The target is an HTH iclR-type domain-containing protein from Alphaproteobacteria.

Target sequence: MEEQQIRTIVQTQIIECLNRFYAIETGMWGGPLHALIIRTVIAGENQGRLYDLSAIANVLDLPLSTVHRKVRELEGMEFLYRQRDGRSTYLRPTSRTCVEMDKSFDEMVGTLRRLYRSPAALMK

Starting minibinder sequence: RRFNFDFTKGLIVFVAYNTIIQYEEGDFEILDELSSDDIGELMEAAAKGVSFEEFRELVRRFKEEARQ

In silico complex, binder last:
């Protein structure tokens, strides 16, 4: 009984948290797919991996046309740029992206604090 | 950069662990007592895969330090 109740509370809080963070990402980057692409590029750089459009589409399991369109939007917003390396062209984050990621941390912390001040699951 | 850990994993595990702690202890204001840096450290620890008991001990220590 209590284990089932705790499991439900945890699931509800995770879902609520994810929904609130999706809203933050929409405001910052234009939408959830924009955010997914940016995070993939950054995570790749932290691991010494560079991605072209095909690699992004494969990793995220998205149509190449969708990735192409979102990357063009992100380039227009100055969040990504392309860098040629031999025969390949790779996506890189701009300094603006790095600054915006650093600025978003305090907003995300504020969201976590609000989530736990009035947790929907714990209100019954 | 603040997101040099697996942020999605850290977020999910942090929320799971902290929800259990708040349910068991009845403390809904625990994150208000901690600094943004402390919350960031807890999230990074969660992403690195610390156990629930290790996480709970970190929360306890951070609360004690914040009260000093």
């Amino acid at each position: 009984m209590e284990e089932q109740q705790i499991r439900t509370i945890v699931q509800t809080q995770i879902i609520e948290c994810l929904n609130r963070f999706y809203a933050i990402e929409t405001g910052m980057w234009g939408g959830p797919l924009h955010a997914l692409i940016i995070r993939t590029v950054i995570a790749g750089e932290n691991q010494g991996r560079l991605y072209d459009l095909s690699a992004i589409a494969n990793v995220l399991d998205l149509p190449l046309s969708t990735v192409h369109r979102k990357v063009r939007e992100l380039e227009g917003m100055e969040f990504l740029y392309r860098q040629r390396d031999g025969r390949s062209t790779y996506l890189r984050p701009t300094s603006r992206t790095c600054v915006e990621m650093d600025k978003s941390f305090d907003e995300m912390v504020g969201t976590l604090r609000r989530l736990y001040r009035s947790p929907a699951a714990l209100m019954k | 950069r603040r997101f040099n850990f697996d942020f999605t994993k850290g977020l999910i595990v942090f929320v799971a662990y902290n929800t259990i702690i708040q349910y068991e202890e009845g403390d809904f204001e625990i994150l208000d007592e901690l600094s943004s840096d402390d919350i960031g450290e807890l999230m990074e620890a969660a992403a690195k895969g610390v156990s629930f008991e290790e996480f709970r001990e970190l929360v306890r220590r951070f609360k004690e330090e914040a009260r000093q």

Nothing here was measured in an assay: all structures and effects on binding are a model's predictions.

## Mutant 1: position 36

Asparagine goes in place of Ser36, which lies in the binder's second helix and rests against target Val109. The mutant comes out ahead in the prediction and becomes the template. Asn36 keeps that contact and adds hydrogen bonds to target Asp106 and Arg113. Its amide can both donate and accept, which probably suits a site flanked by opposite charges.

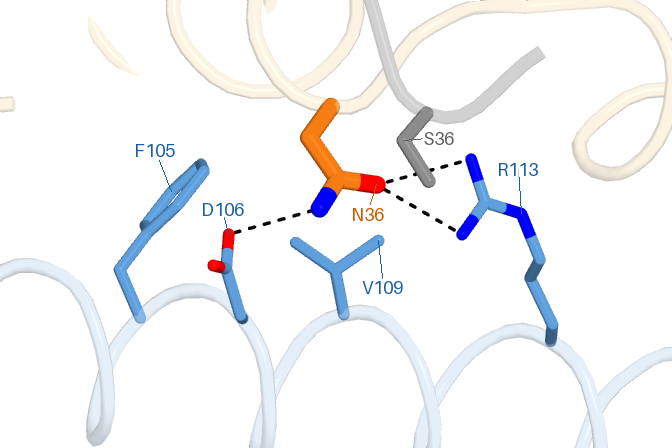
Asparagine in place of Ser36 near target Asp106, Val109 and Arg113, with the old side chain gray, the new one orange and target residues blue. Each close-up shows one of several predicted models, with close polar atoms joined by dashes; the text counts only contacts that most of the models share.

## Mutant 2: position 3

Phe3, in the binder's opening loop, lies against target Met101 and Phe105. With histidine in its place, the design ranks about the same, and the template stands. His3 touches both residues too, so a smaller, more polar ring seems adequate here.

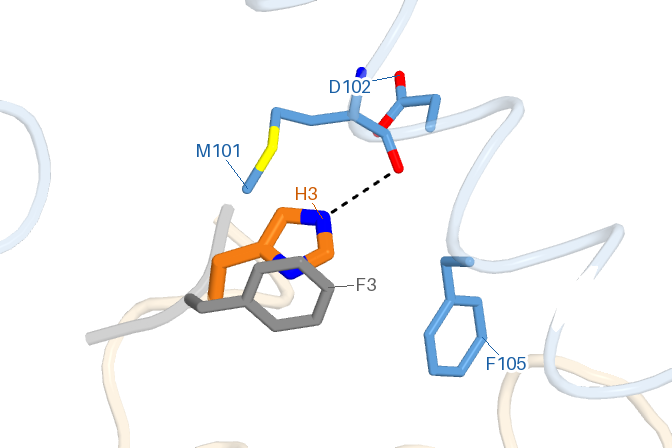
Histidine in place of Phe3, beside target Met101, Asp102 and Phe105.

## Mutant 3: position 31

This mutant has tryptophan in place of Leu31, a binder loop residue that nestles against target Leu112, Arg113 and Tyr116 and hydrogen-bonds to Arg113 through the backbone. The predicted effect is neutral, so leucine stays. Trp31 makes the same contacts, and binder Arg2 gains a salt bridge to target Asp106. The larger ring finds no new partner, suggesting that leucine already covers the useful surface.

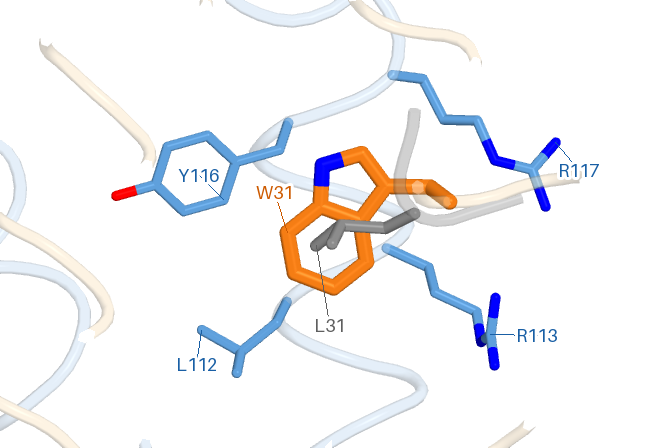
Tryptophan in place of Leu31, with target Leu112, Arg113, Tyr116 and Arg117.

## Mutant 4: positions 3, 8 and 18

Histidine in place of Phe3 returns, now with isoleucine in place of both Thr8 and Asn18 in the binder's first helix. In the template, Phe3 meets target Met101 and Phe105, Thr8 only grazes target Phe21 and Arg39, and Asn18 leans on target Tyr116. The mutant is a better predicted binder, and all three mutations are carried forward.

Ile8 settles against Phe21 and Ile18 against Tyr116. His3 retains Met101, leaves Phe105 and forms a backbone hydrogen bond with target Asn46. Since histidine alone made no difference, the gain plausibly involves the nonpolar isoleucines meeting aromatic rings, although no single mutation can be credited.

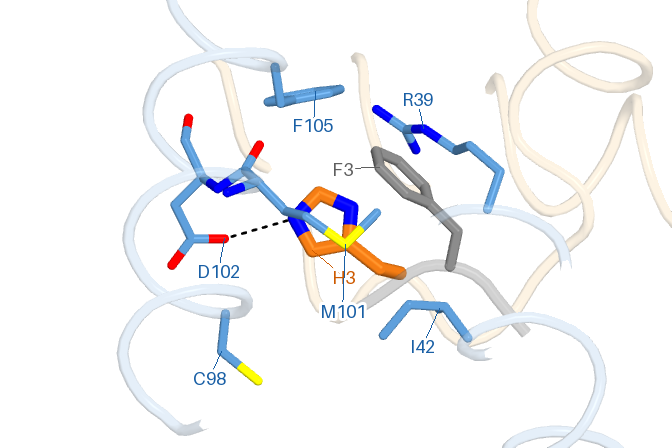
Histidine in place of Phe3, with target residues including Ile42, Met101 and Phe105.

## Mutant 5: position 24

Lysine in place of Glu24 reverses the charge at a first-helix position with no lasting target contact. The prediction is essentially level, and the template is kept. Lys24 merely brushes target Ile6, probably too far out on the rim for its charge to matter.

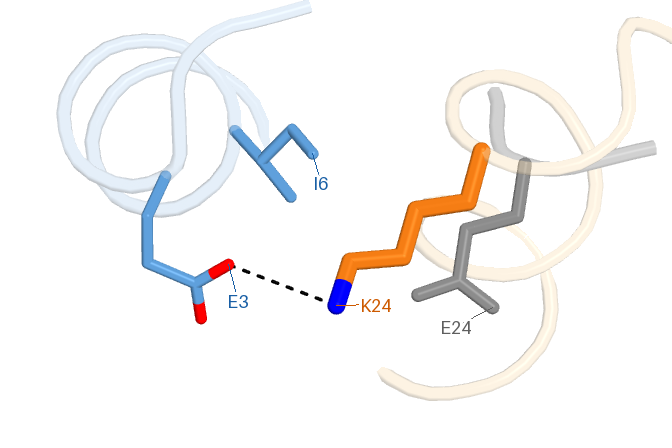
Lysine in place of Glu24, near target Glu3 and Ile6.

## Mutant 6: position 22

Gln22, in the binder's first helix, rests on target Tyr116. Methionine in its place leaves predicted affinity about where it was and is not adopted. Met22 lies on the same ring, while binder Phe28 loses touch with target Leu122. Either long, flexible side chain apparently serves here.

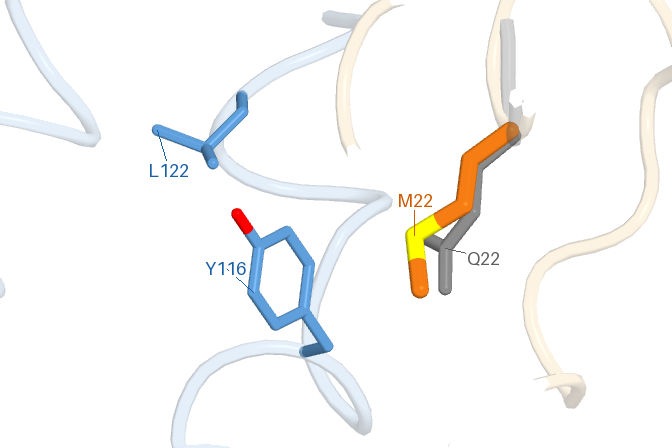
Methionine in place of Gln22, beside target Tyr116 and Leu122.

## Mutant 7: positions 28, 32 and 43

The binder receives alanine in place of Phe28, leucine in place of Asp32 and phenylalanine in place of Met43. In the connecting loop, Phe28 covers target Pro119 and Leu122, and Asp32 forms a salt bridge with target Arg117. Met43, in the second helix, touches target Phe105. This combination ranks far worse and is dropped.

Ala28 hardly reaches the target, just skimming Tyr116. Leu32 lies along Arg113 and Arg117 but cannot pair with their charges, and Phe43 meets Phe105 and Leu112. Elsewhere, contacts shift, with binder Ile12 leaving target Leu18 and binder Asn36 leaving target Val109. Losing an aromatic anchor and a salt bridge could explain the fall, but the three mutations cannot be separated.

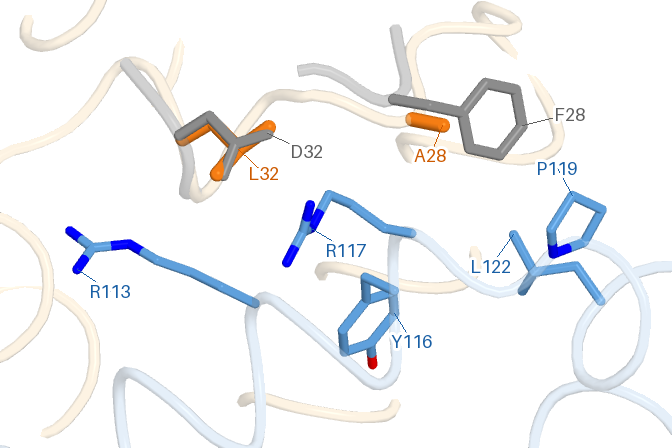
Alanine in place of Phe28 and leucine in place of Asp32, with target Arg113, Tyr116, Arg117, Pro119 and Leu122.

## Mutant 8: position 40

Alanine goes in place of Gly40, a second-helix residue that scarcely reaches target Phe105. The mutant ranks level with the template, which is retained. The new methyl group does sit against Phe105, and alanine generally favors helices, but the addition may be too small to register.

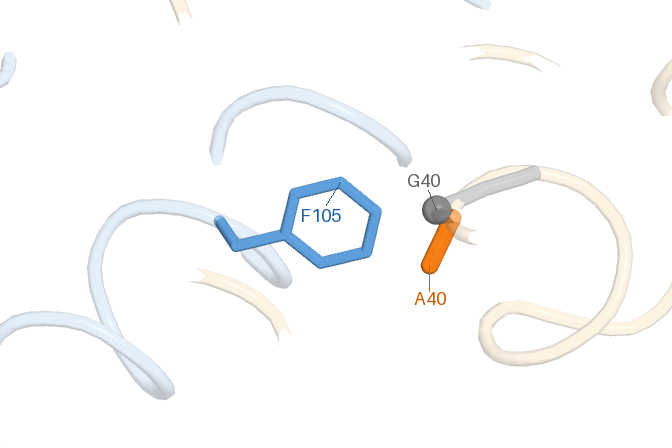
Alanine in place of Gly40, next to target Phe105.

## Mutant 9: position 36

Here aspartate stands in place of binder Asn36, which hydrogen-bonds to target Asp106 and Arg113 and touches Val109. The mutation is expected to reduce affinity, so asparagine remains. Asp36 makes a salt bridge with Arg113, but it also brings a negative charge close to Asp106 and loses the Val109 contact. Repulsion in place of a hydrogen bond likely outweighs the new ion pair.

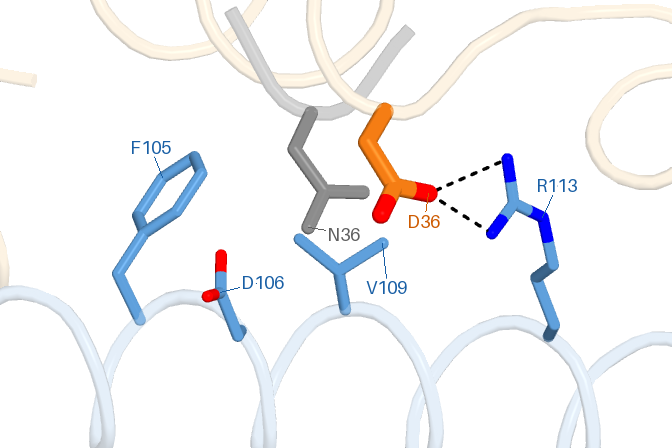
Aspartate in place of Asn36, among target Phe105, Asp106, Val109 and Arg113.

## Mutant 10: position 1

Methionine is tried in place of Arg1, the binder's first residue, which has no stable partner in the template. The predicted effect is negligible, and arginine stays. Met1 makes only glancing contact with target Cys98 and Asp102, as might be expected of a mobile chain end.

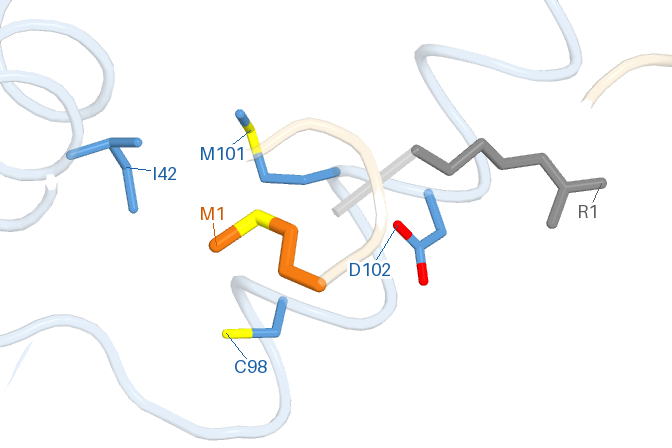
Methionine in place of Arg1 near target Cys98 and Asp102, with the old binder laid onto the new pose.

## Mutant 11: positions 3, 7 and 15

This mutant combines tyrosine in place of His3, glutamine in place of Phe7 and arginine in place of Val15. His3 touches target Met101 and has a backbone hydrogen bond with Asn46. In the first helix, Phe7 lies against target Phe21 and Phe105, while Val15 fits against target Gln13, Ile14 and Cys17 and has a backbone hydrogen bond with Tyr116. The mutant comes out far behind in the prediction and is discarded.

The model cannot place it reliably on the target, so its contacts are unknown. Replacing two central hydrophobic residues with a polar one and a long, charged one may disrupt the interface, though each mutation's share is unresolved.

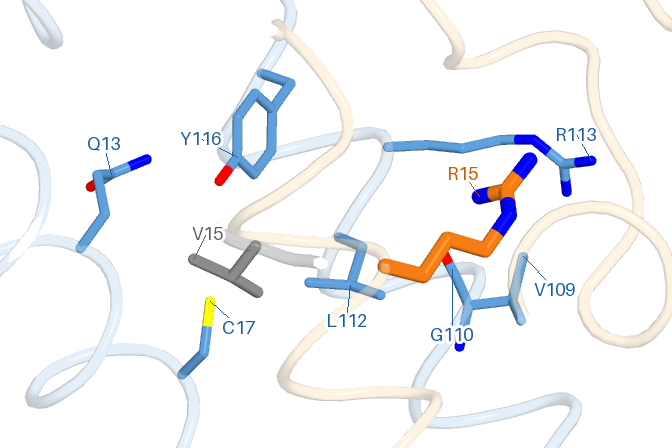
Arginine in place of Val15 near target Gln13, Cys17 and Tyr116, with the mutant laid onto the template's pose.

## Mutant 12: position 19

Thr19, in the binder's first helix, touches target Val10 and hydrogen-bonds to target Tyr116. Aspartate in its place gives a much poorer predicted binder, and threonine is kept. Asp19 preserves the hydrogen bond and presses against Val10, Gln13 and Tyr116, while binder Met43 loses target Phe105. The likely cost is shielding a carboxylate from water with no positive partner, a penalty that additional contacts need not repay.

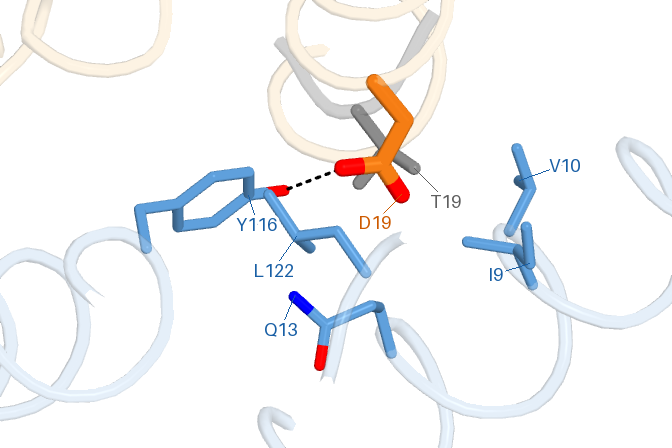
Aspartate in place of Thr19, among target Ile9, Val10, Gln13, Tyr116 and Leu122.

## Mutant 13: position 36

Tyrosine goes in place of binder Asn36, the residue that links target Asp106 and Arg113 over Val109. The predicted effect is strongly negative, and the template is unchanged. Tyr36 lies against all three but makes neither hydrogen bond, and binder Phe28 slips off target Leu122. Taken with serine and aspartate, this suggests that the site prefers a compact, neutral side chain able to bond to both charges.

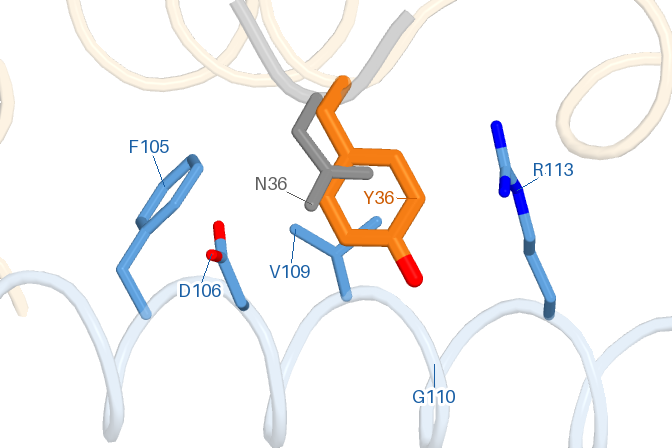
Tyrosine in place of Asn36, with target Asp106, Val109 and Arg113.

## Mutant 14: position 1

Leucine in place of Arg1 alters the binder's tip, which has no persistent hold on the target. The mutant ranks much like the template and is set aside. Leu1 finds no steady partner either, and binder Met43 loses its contact with target Phe105. With three residues faring alike, position 1 appears to contribute little.

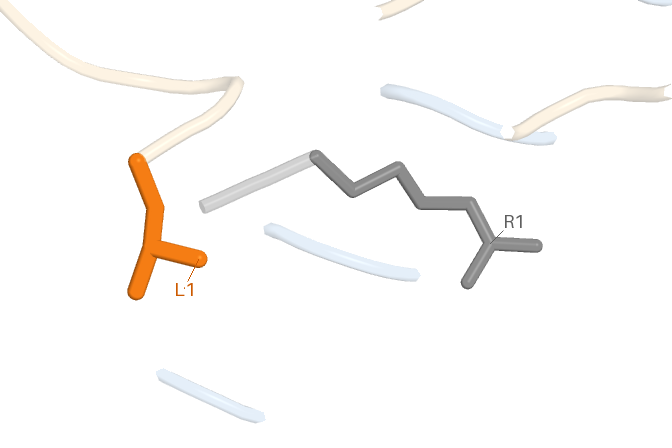
Leucine in place of Arg1, with the old binder laid onto the new pose and no target residue near enough to draw.

## Mutant 15: position 23

Leucine goes in place of Tyr23, which sits late in the binder's first helix and touches target Ile9 and Met123. This mutation is expected to enhance affinity, and the mutant becomes the template. Leu23 tucks against target Ile6, Ile9 and Leu122, an aliphatic cluster that may fit it better than a hydroxyl-bearing ring. Elsewhere, binder Gln22 gains a hydrogen bond to the backbone of target Tyr116 and binder Ile30 meets that residue, while binder Phe14 leaves target Leu112.

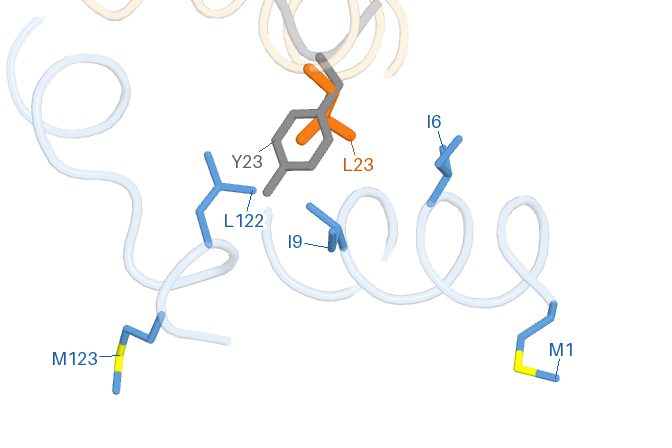
Leucine in place of Tyr23, with target Ile6, Ile9, Leu122 and Met123.

## Mutant 16: positions 11, 31 and 34

Three binder leucines change, with valine in place of Leu11, histidine in place of Leu31 and glutamine in place of Leu34. Leu11 reaches from the first helix to target Phe21, Met108 and Leu112. In the loop, Leu31 lies on target Leu112, Arg113 and Tyr116, and both it and Leu34 have backbone hydrogen bonds with Arg113. The mutant ranks far worse and is not kept.

Val11 reaches only Phe21. His31 and Gln34 preserve the backbone bonds, but the side-chain packing at 31 disappears. Contacts also rearrange in the binder's opening stretch, where Arg2 and Phe7 both leave target Phe105. Thinner hydrophobic coverage is a reasonable explanation, though no one mutation is isolated.

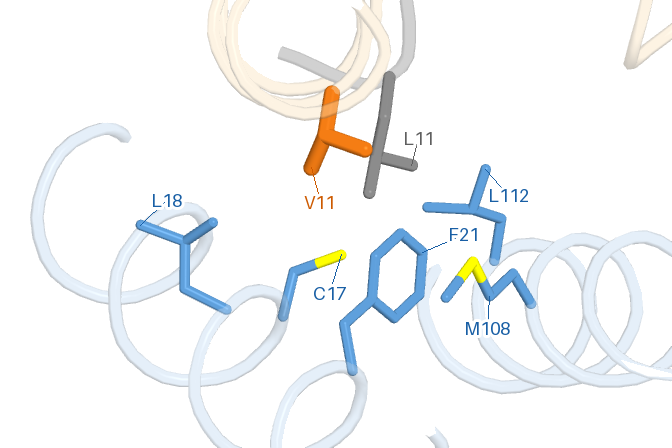
Valine in place of Leu11, with target Cys17, Leu18, Phe21, Met108 and Leu112.

## The resulting design

The best design overall is mutant 15, carrying His3, Ile8, Ile18, Leu23 and Asn36. It ranks far better than the starting minibinder, and its interface is predicted with confidence.

Final sequence: RRHNFDFIKGLIVFVAYITIIQLEEGDFEILDELSNDDIGELMEAAAKGVSFEEFRELVRRFKEEARQ

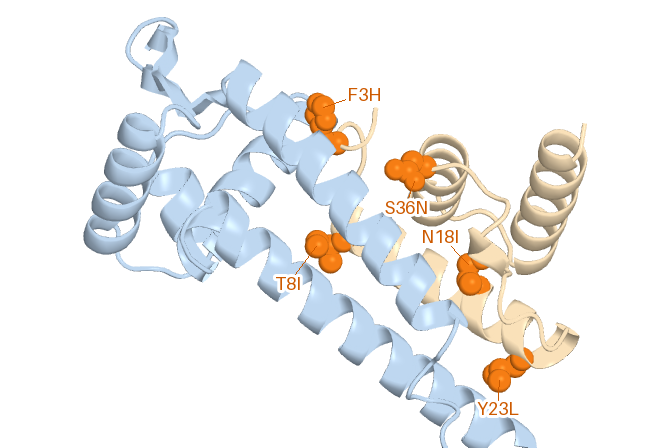
The whole final complex, with the target pale blue, the binder pale orange and the side chains that differ from the start as orange spheres.

## What this target wants

The predictions favor a hydrophobic face on the binder's first helix. Phe7, Ile8, Leu11, Ile12 and Val15 together cover target Ile14, Cys17, Leu18, Phe21, Phe105, Met108 and Leu112. Further along, Ile18 and a neutral, hydrogen-bonding Thr19 meet target Tyr116, and aliphatic Leu23 suits target Ile6, Ile9 and Leu122.

In the binder's loop, they favor keeping large hydrophobic residues at 28 and 31 and Asp32 opposite target Arg117, although the evidence for these, as for 7, 8, 11, 15 and 18, comes mainly from combined mutations. At binder position 36 they favor asparagine, bridging target Asp106 and Arg113.

The mutations tried at binder positions 1, 22, 24 and 40 make little predicted difference. What the predictions disfavor is a negative charge at 19 or 36, a bulky ring at 36, and combinations that shrink the hydrophobic anchors or make them polar.